Side-chain swaps in a minibinder against proline dehydrogenase

The target is proline dehydrogenase from Propionibacteriaceae.

Target sequence: MHAATNERIAAAVTRLGPAREIAASYVAGETLPEAVRAARDAVDKGLEVSLHPLVPTATTPAEADRATDGLLAAISALGSSAEMTGHSEVSIALSTLGVCLPEAGPSTALDRAQKICRAAGNAGVLVTVDDEGPEIHEAVLDIVRSLLADFPETGVVVQAARHDSLDQIRELATTGRRIRLCKGDYTGPRSEMVVAPHDVDLRMSACLRTLLQGPATALIATHDPVFIAIAERLIADLNRGPQTVEFQMLQGIRPLEQRRLADIGRRVRVYLPWGRDWYSYCTRRIIERPANLMLFSRSLVARR

Starting binder: MRIDLKELYDLAKEVYEERGIKADDETIKAMAVLAYFYFAIGLLPDEDILSKFGLSEDEIRSILKEIYDKYRNR

Modelled complex:
């Protein structure tokens, strides 16, 4: 059964040509139906899902409106199936919703995000707002704080590598708050980021402890076996309830570890990036490590 | 860091030429796409996928590091 499924996946990847085969290891598909199928397959295996459209930063209001409509369509597709209810999330990048637009960018991005959160709530779909690069980090957080007033279940991201990461966790942590912790992009400016790999690892460990000791729902976004092991020990030592902790990993990366965690009763959410014609998104903005890919990133010069 | 996939293709081609590794254009494109995702998330796909390059994983990691170093120095 699993062997036959793996053979069908391998055959499909082989037929796509070499470049598309590589992309298929990281991306759930190019179309919404493909992404929803990948989401259903993951839920059938006992996993949770988060869909994230790979859409460039909006440079016009029309582009932001189209990105909004795409997310609304994804929410509708996820919400139309009873078996997906309670297992589904969309991750959003405010840069695609117009936060960077020169005329009233932040306020119009908030309006679009509120529309998305409202639709998601009605459909039983969670929303997490991705953090992005340091230039817009404060704007992203301001919008997230506004969303949390009306949509308290909205997930917020903390990058451990930020100097203020521990303060962010302490500020945001309240019962029911969903906080996604990731190492972040520690190749950024030293004024905002811890950049030495060992120091980032120490800060990630400190953030993980602070998060798990607090009242928030801990969303632990990492593929690093060291941090997974640390998290498992903390969860056990602190007797964290199973619905207060979730591991988050990319589709197709360390799939045996995803299965192991799920098999021992952990919640595992699989991050499913998808994009219409993602190859044509090879602009500098996409390659600047969009928020959905930064959740799991680490410096290429850093070793575990 | 901004990484242009077209630049990654050019760099991958350059690294292959400097190392004397023969590859068709589709293989160079695949290395560029691999570099894009690897630089973004630091994780490689399954060995089954990597084996299609006809190189060891160590050779692939070495090529990716050289592409990264060249890109950083532009």

All structures here, and every rise or fall in binding, are computed predictions that no measurement has confirmed.

The first step puts methionine in place of the binder's Leu43, and predicted affinity is essentially unchanged. The pose shifts, yet either side chain lies against the target's His223 and Ile253, with a backbone hydrogen bond to Tyr26. This loop position seems to accept both greasy residues, and the starting design remains the running best.

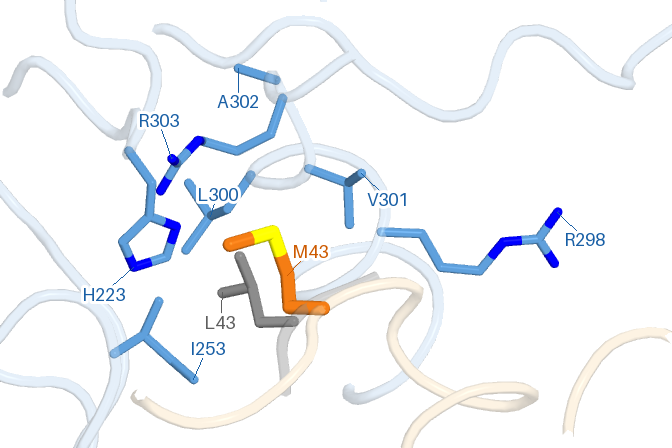
Methionine in place of binder Leu43 near target His223 and Ile253, with the old side chain gray, the new one orange and the target blue. The close-ups each come from a single predicted structure, whose polar contacts are dashed; a bond that most other predictions lack is treated as absent in the text.

With lysine in place of Leu34, in the binder's second helix, predicted affinity decreases. Leucine rests on the target's Ile22, whereas the variant cannot be placed reliably. A charged amine is probably a poor partner for that hydrocarbon surface.

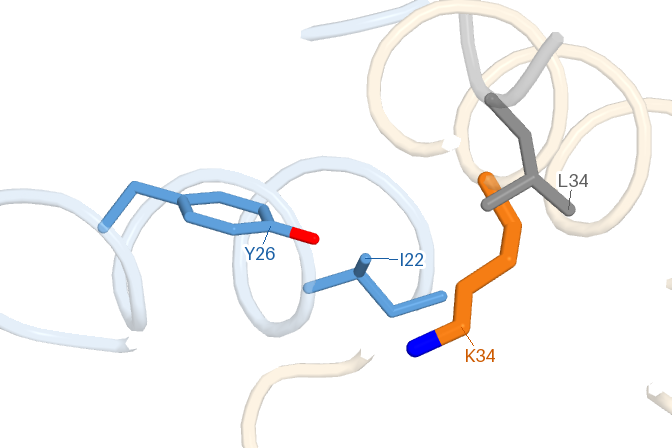
Lysine in place of binder Leu34, with target Ile22 and Tyr26.

Next the binder takes valine in place of Leu43, alanine in place of Pro45, arginine in place of Ile49 and phenylalanine in place of Tyr68. Predicted affinity decreases, and the pose becomes uncertain. The original residues meet the target's His223 and Ile253, Ser25 and Tyr26, Ile22, and Leu300, respectively. Smaller loop residues or a charge beside Ile22 could be responsible, but the swaps cannot be judged separately.

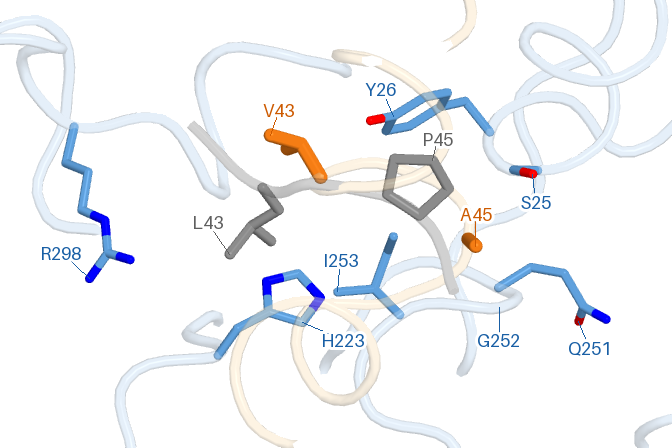
Valine and alanine in place of binder Leu43 and Pro45, overlaid on the earlier pose near target Tyr26, His223 and Ile253.

Methionine in place of Glu26, valine in place of Ala30, phenylalanine in place of Leu34 and lysine in place of Phe37, all in the binder's second helix, together decrease predicted affinity. No dependable pose emerges. The first two positions had touched the target's Pro18, and the third Ile22. My suspicion falls on losing Phe37, whose ring sits among the target's Ala23, Tyr26, Val27 and Trp278, though that swap is not isolated.

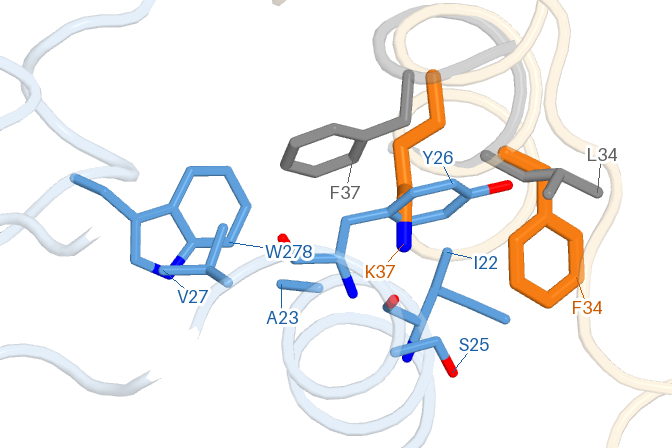
Lysine and phenylalanine in place of binder Phe37 and Leu34, overlaid on the earlier pose near target Ile22, Tyr26 and Trp278.

Leucine in place of the binder's Tyr36 increases predicted affinity sharply. Tyrosine lies against the target's Ile286 and Ile287; in a shifted pose, leucine meets Tyr279 and Cys282. The binder's Leu5 also gains contact with the target's Ala10 and a backbone hydrogen bond to Tyr279, while binder Val33 reaches target Thr14. The smaller side chain may let the second helix settle more snugly. This becomes the running best.

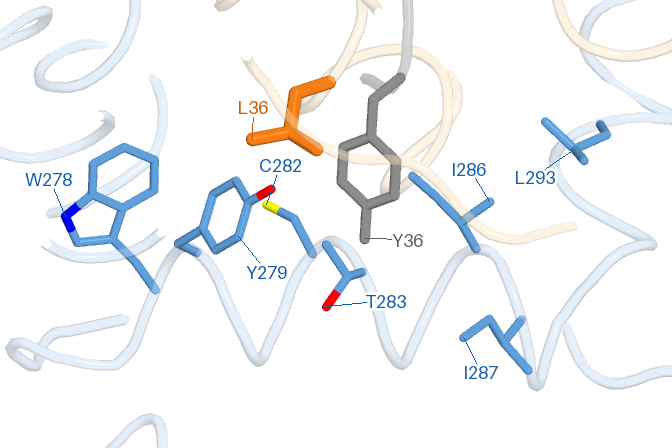
Leucine in place of binder Tyr36, with target Tyr279, Cys282, Ile286 and Ile287.

Asparagine in place of the binder's Pro45 brings a large decrease in predicted affinity. Proline leans on the target's Tyr26, and without it the complex is poorly defined. It plausibly both stiffens the loop and offers a nonpolar face to the aromatic ring, roles that asparagine fills badly.

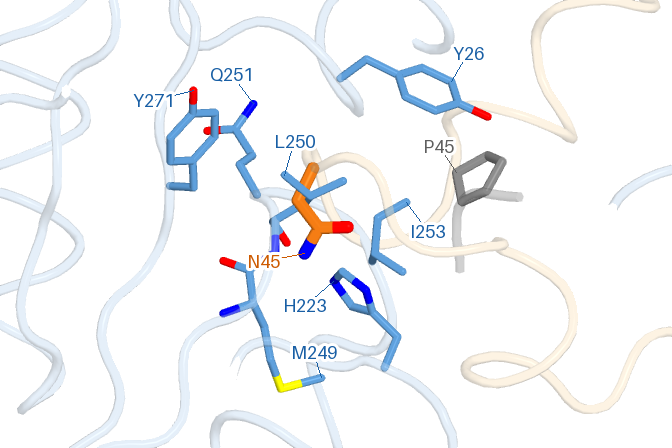
Asparagine in place of binder Pro45, overlaid on the earlier pose near target Tyr26.

The following step gives the binder tyrosine in place of Leu5, threonine in place of Val33, phenylalanine in place of Tyr38 and phenylalanine in place of Arg61. Predicted affinity decreases steeply, leaving no trustworthy pose. Leu5 had fitted against the target's Ala10, Val13 and Tyr279, Val33 against Thr14, Ile22 and Ala23, and Tyr38 against Phe296; Arg61 had no lasting partner. Crowding at position 5 or added polarity at 33 are possible causes.

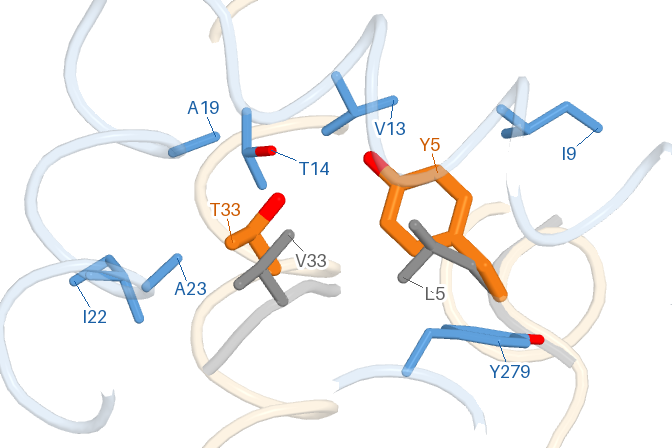
Threonine and tyrosine in place of binder Val33 and Leu5, overlaid on the earlier pose near target Val13, Ile22 and Tyr279.

With asparagine in place of Asp4, methionine in place of Val33 and tyrosine in place of Leu43 in the binder, predicted affinity increases. Position 4 still only grazes the target, and Tyr43 keeps leucine's partners. Met33 gives up the target's Thr14 but extends to Val13, Ala19 and Trp278 while holding Ile22 and Ala23. Elsewhere, binder Tyr68 gains target Asn292, and binder Ala30 loses target Ala19. Methionine's reach is an attractive explanation, although unproven. All three swaps enter the running best.

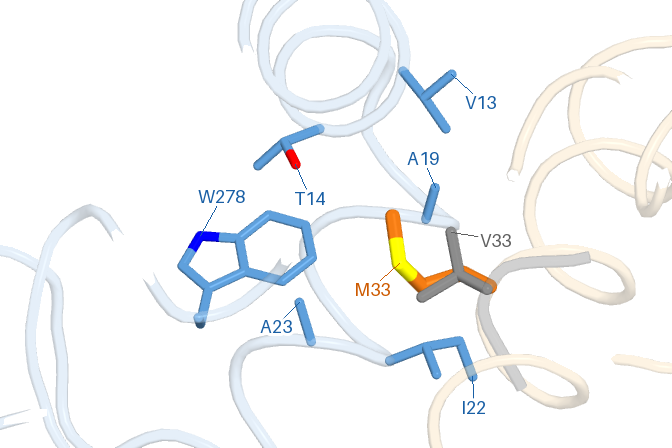
Methionine in place of binder Val33, with target Val13, Ala19, Ile22, Ala23 and Trp278.

Then the binder receives tyrosine in place of Ile3, lysine in place of Met33, methionine in place of Ala40 and phenylalanine in place of Gly42. The decrease in predicted affinity is large, and the binder's placement is doubtful. Lysine would bring charge into methionine's nonpolar pocket. Ile3 had touched the target's Ile286, and Ala40 both Cys282 and Ile286, so extra bulk might clash there. Gly42 had no persistent contact.

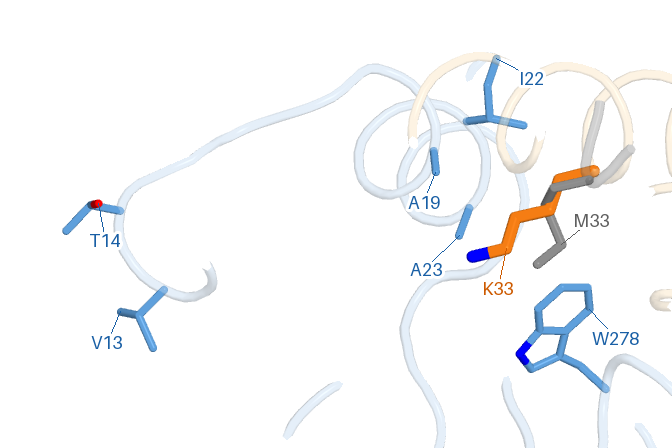
Lysine in place of binder Met33, with target Val13, Ile22 and Trp278.

Valine in place of Lys29, alanine in place of Ile41 and phenylalanine in place of Tyr43 in the binder also decrease predicted affinity greatly, with no reliable pose. Lys29 had met the target's Leu16, and Ile41 its Tyr26. Since position 43 tolerates leucine and methionine, the missing hydroxyl seems a less likely cause than trimming Ile41, but the contacts cannot settle this.

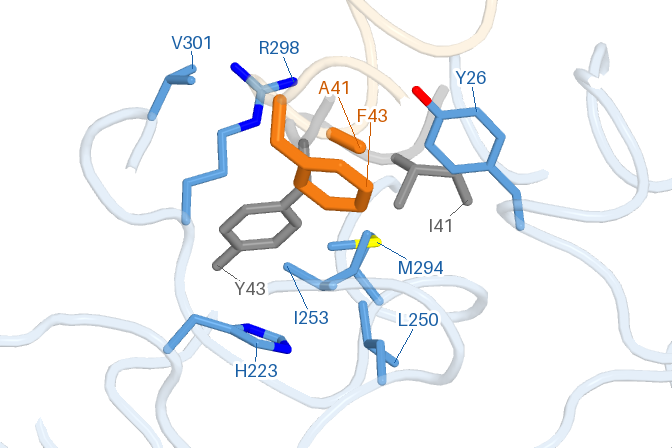
Phenylalanine and alanine in place of binder Tyr43 and Ile41, with target Tyr26, His223 and Ile253.

Another step places tyrosine in place of Glu26, glutamine in place of Lys29, methionine in place of Leu34 and proline in place of Leu36 in the binder. Predicted affinity decreases heavily, and no clear pose survives. These positions had faced the target's Pro18, Leu16, Ile22, and Tyr279 with Cys282, respectively. Proline lacks the amide hydrogen a helix needs, making it the obvious suspect, though not a demonstrated one.

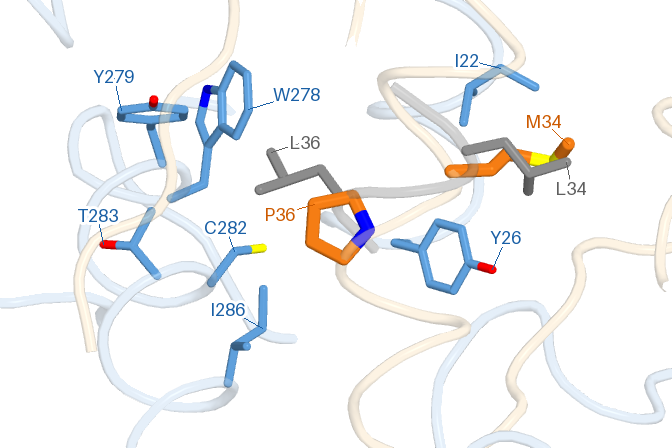
Proline and methionine in place of binder Leu36 and Leu34, overlaid on the earlier pose near target Ile22, Tyr279 and Cys282.

For valine in place of the binder's Leu36, predicted affinity decreases. Valine retains the target's Cys282 but falls short of Tyr279, and binder Tyr68 loses target Asn292. Taken with tyrosine earlier, this suggests a site sized for leucine, between a bulky ring and a short branched side chain.

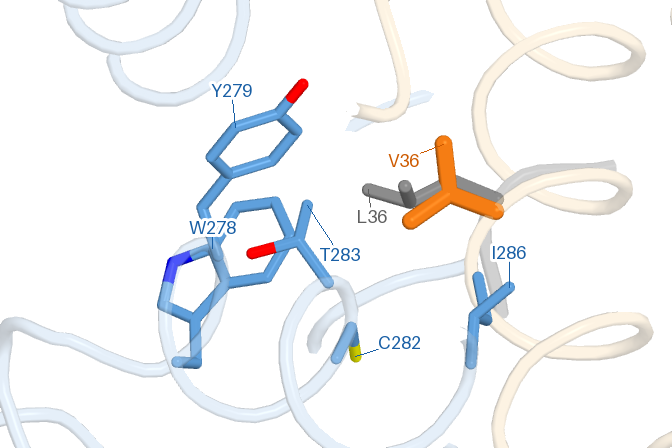
Valine in place of binder Leu36, with target Tyr279 and Cys282.

The binder next takes valine in place of Ile3, glycine in place of Ala30, leucine in place of Phe53 and tryptophan in place of Tyr68. Predicted affinity increases. Val3 adds the target's Thr283 to Ile286, Gly30 only skims Pro18 where alanine had rested, and Leu53 stays on Ile22. Trp68, in the fourth helix, gives up the target's Leu295 and a hydrogen bond to Asn292, but reaches Ile286 while still touching Asn292 and Phe296. Binder Phe39, Ile49 and Lys52 gain target Phe296, Ile22 and Pro18, respectively. Broader nonpolar contact may explain the gain, and the swaps join the running best as a group.

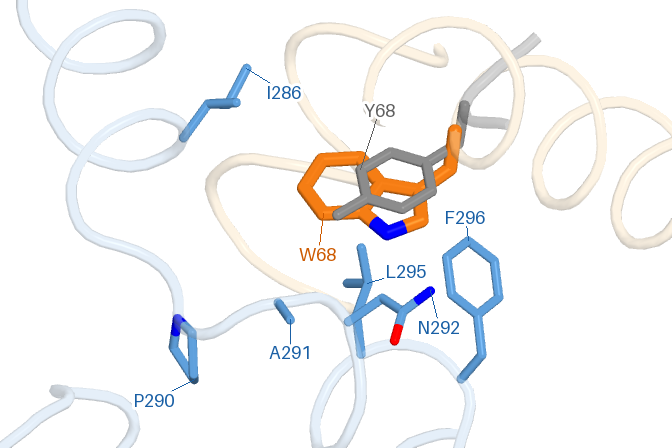
Tryptophan in place of binder Tyr68, with target Ile286, Asn292, Leu295 and Phe296.

Phenylalanine in place of the binder's Glu26 decreases predicted affinity markedly and leaves the pose unresolved. Glutamate here lies beside the target's Leu16, which might seem to welcome a greasy ring, so the contacts do not explain the loss.

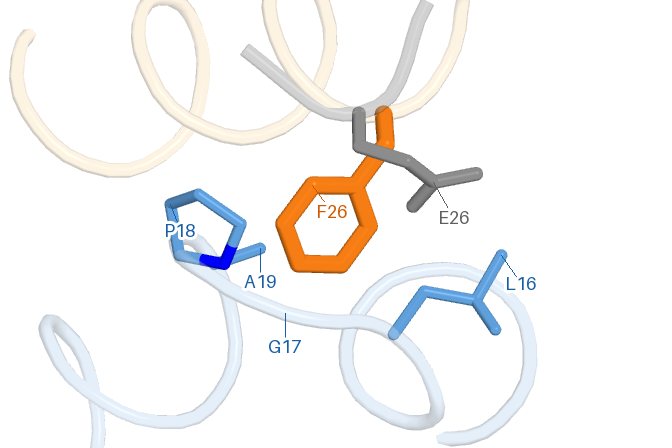
Phenylalanine in place of binder Glu26, overlaid on the earlier pose near target Leu16 and Pro18.

With alanine in place of Met33, aspartate in place of Ala40, asparagine in place of Ile41 and aspartate in place of Ile49 in the binder, predicted affinity decreases drastically. No convincing complex forms. Alanine would leave methionine's pocket largely empty, and the others put polar groups against the target's Cys282 and Ile286, Tyr26, and Ile22. Any of these could contribute.

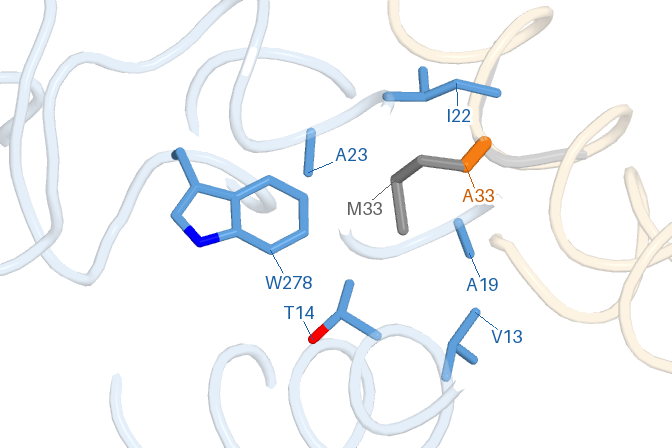
Alanine in place of binder Met33, overlaid on the earlier pose near target Val13, Ile22 and Trp278.

Glutamine in place of Arg61, in the binder's fourth helix, leaves predicted affinity about level. Arginine just brushes the target's Ala302, and glutamine does the same with Phe296 and Arg298. The position appears peripheral, and the swap is not kept.

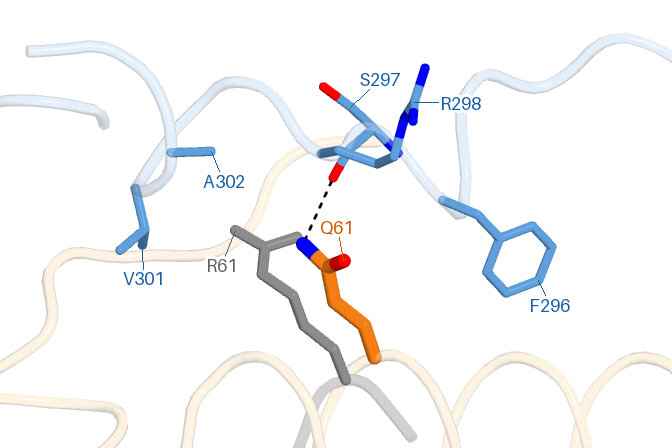
Glutamine in place of binder Arg61, with target Phe296, Arg298 and Ala302.

The best design overall carries Val3, Asn4, Gly30, Met33, Leu36, Tyr43, Leu53 and Trp68. Its predicted affinity is far above the starting binder's, and its interface is modelled with confidence.

Final binder: MRVNLKELYDLAKEVYEERGIKADDETIKGMAMLALFYFAIGYLPDEDILSKLGLSEDEIRSILKEIWDKYRNR

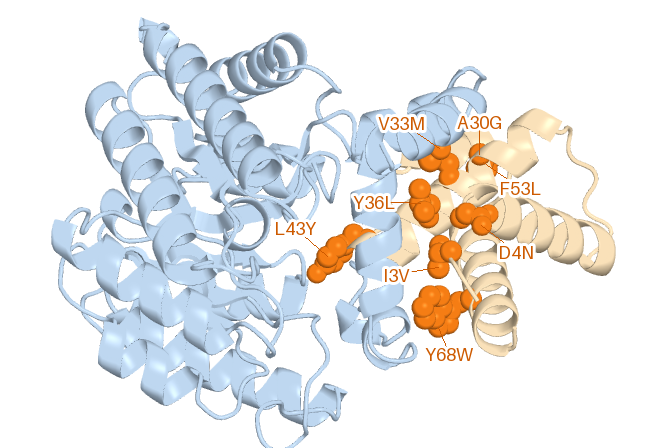
The final complex, with the target pale blue, the binder pale orange and side chains differing from the start as orange spheres.

For this target, the predictions favor a largely nonpolar face centered on the binder's second helix. Single swaps give the firmest guidance: binder position 36 prefers leucine against the target's Tyr279 and Cys282, Leu34 suits the target's Ile22, and Pro45 suits its Tyr26. Grouped swaps suggest a long hydrophobic side chain at binder position 33 and an aromatic at 37, both reaching the target's Trp278, a small residue at 40, nonpolar residues at 41 and 49, and tryptophan at 68 against the target's Ile286 and Phe296. Binder position 43 accommodates leucine, methionine or tyrosine beside the target's His223 and Ile253.

The predictions disfavor charged or polar groups on those nonpolar patches and, more tentatively, proline within the second helix. Yet added hydrophobicity is no general recipe, since they also favor keeping the binder's Glu26 over an aromatic ring.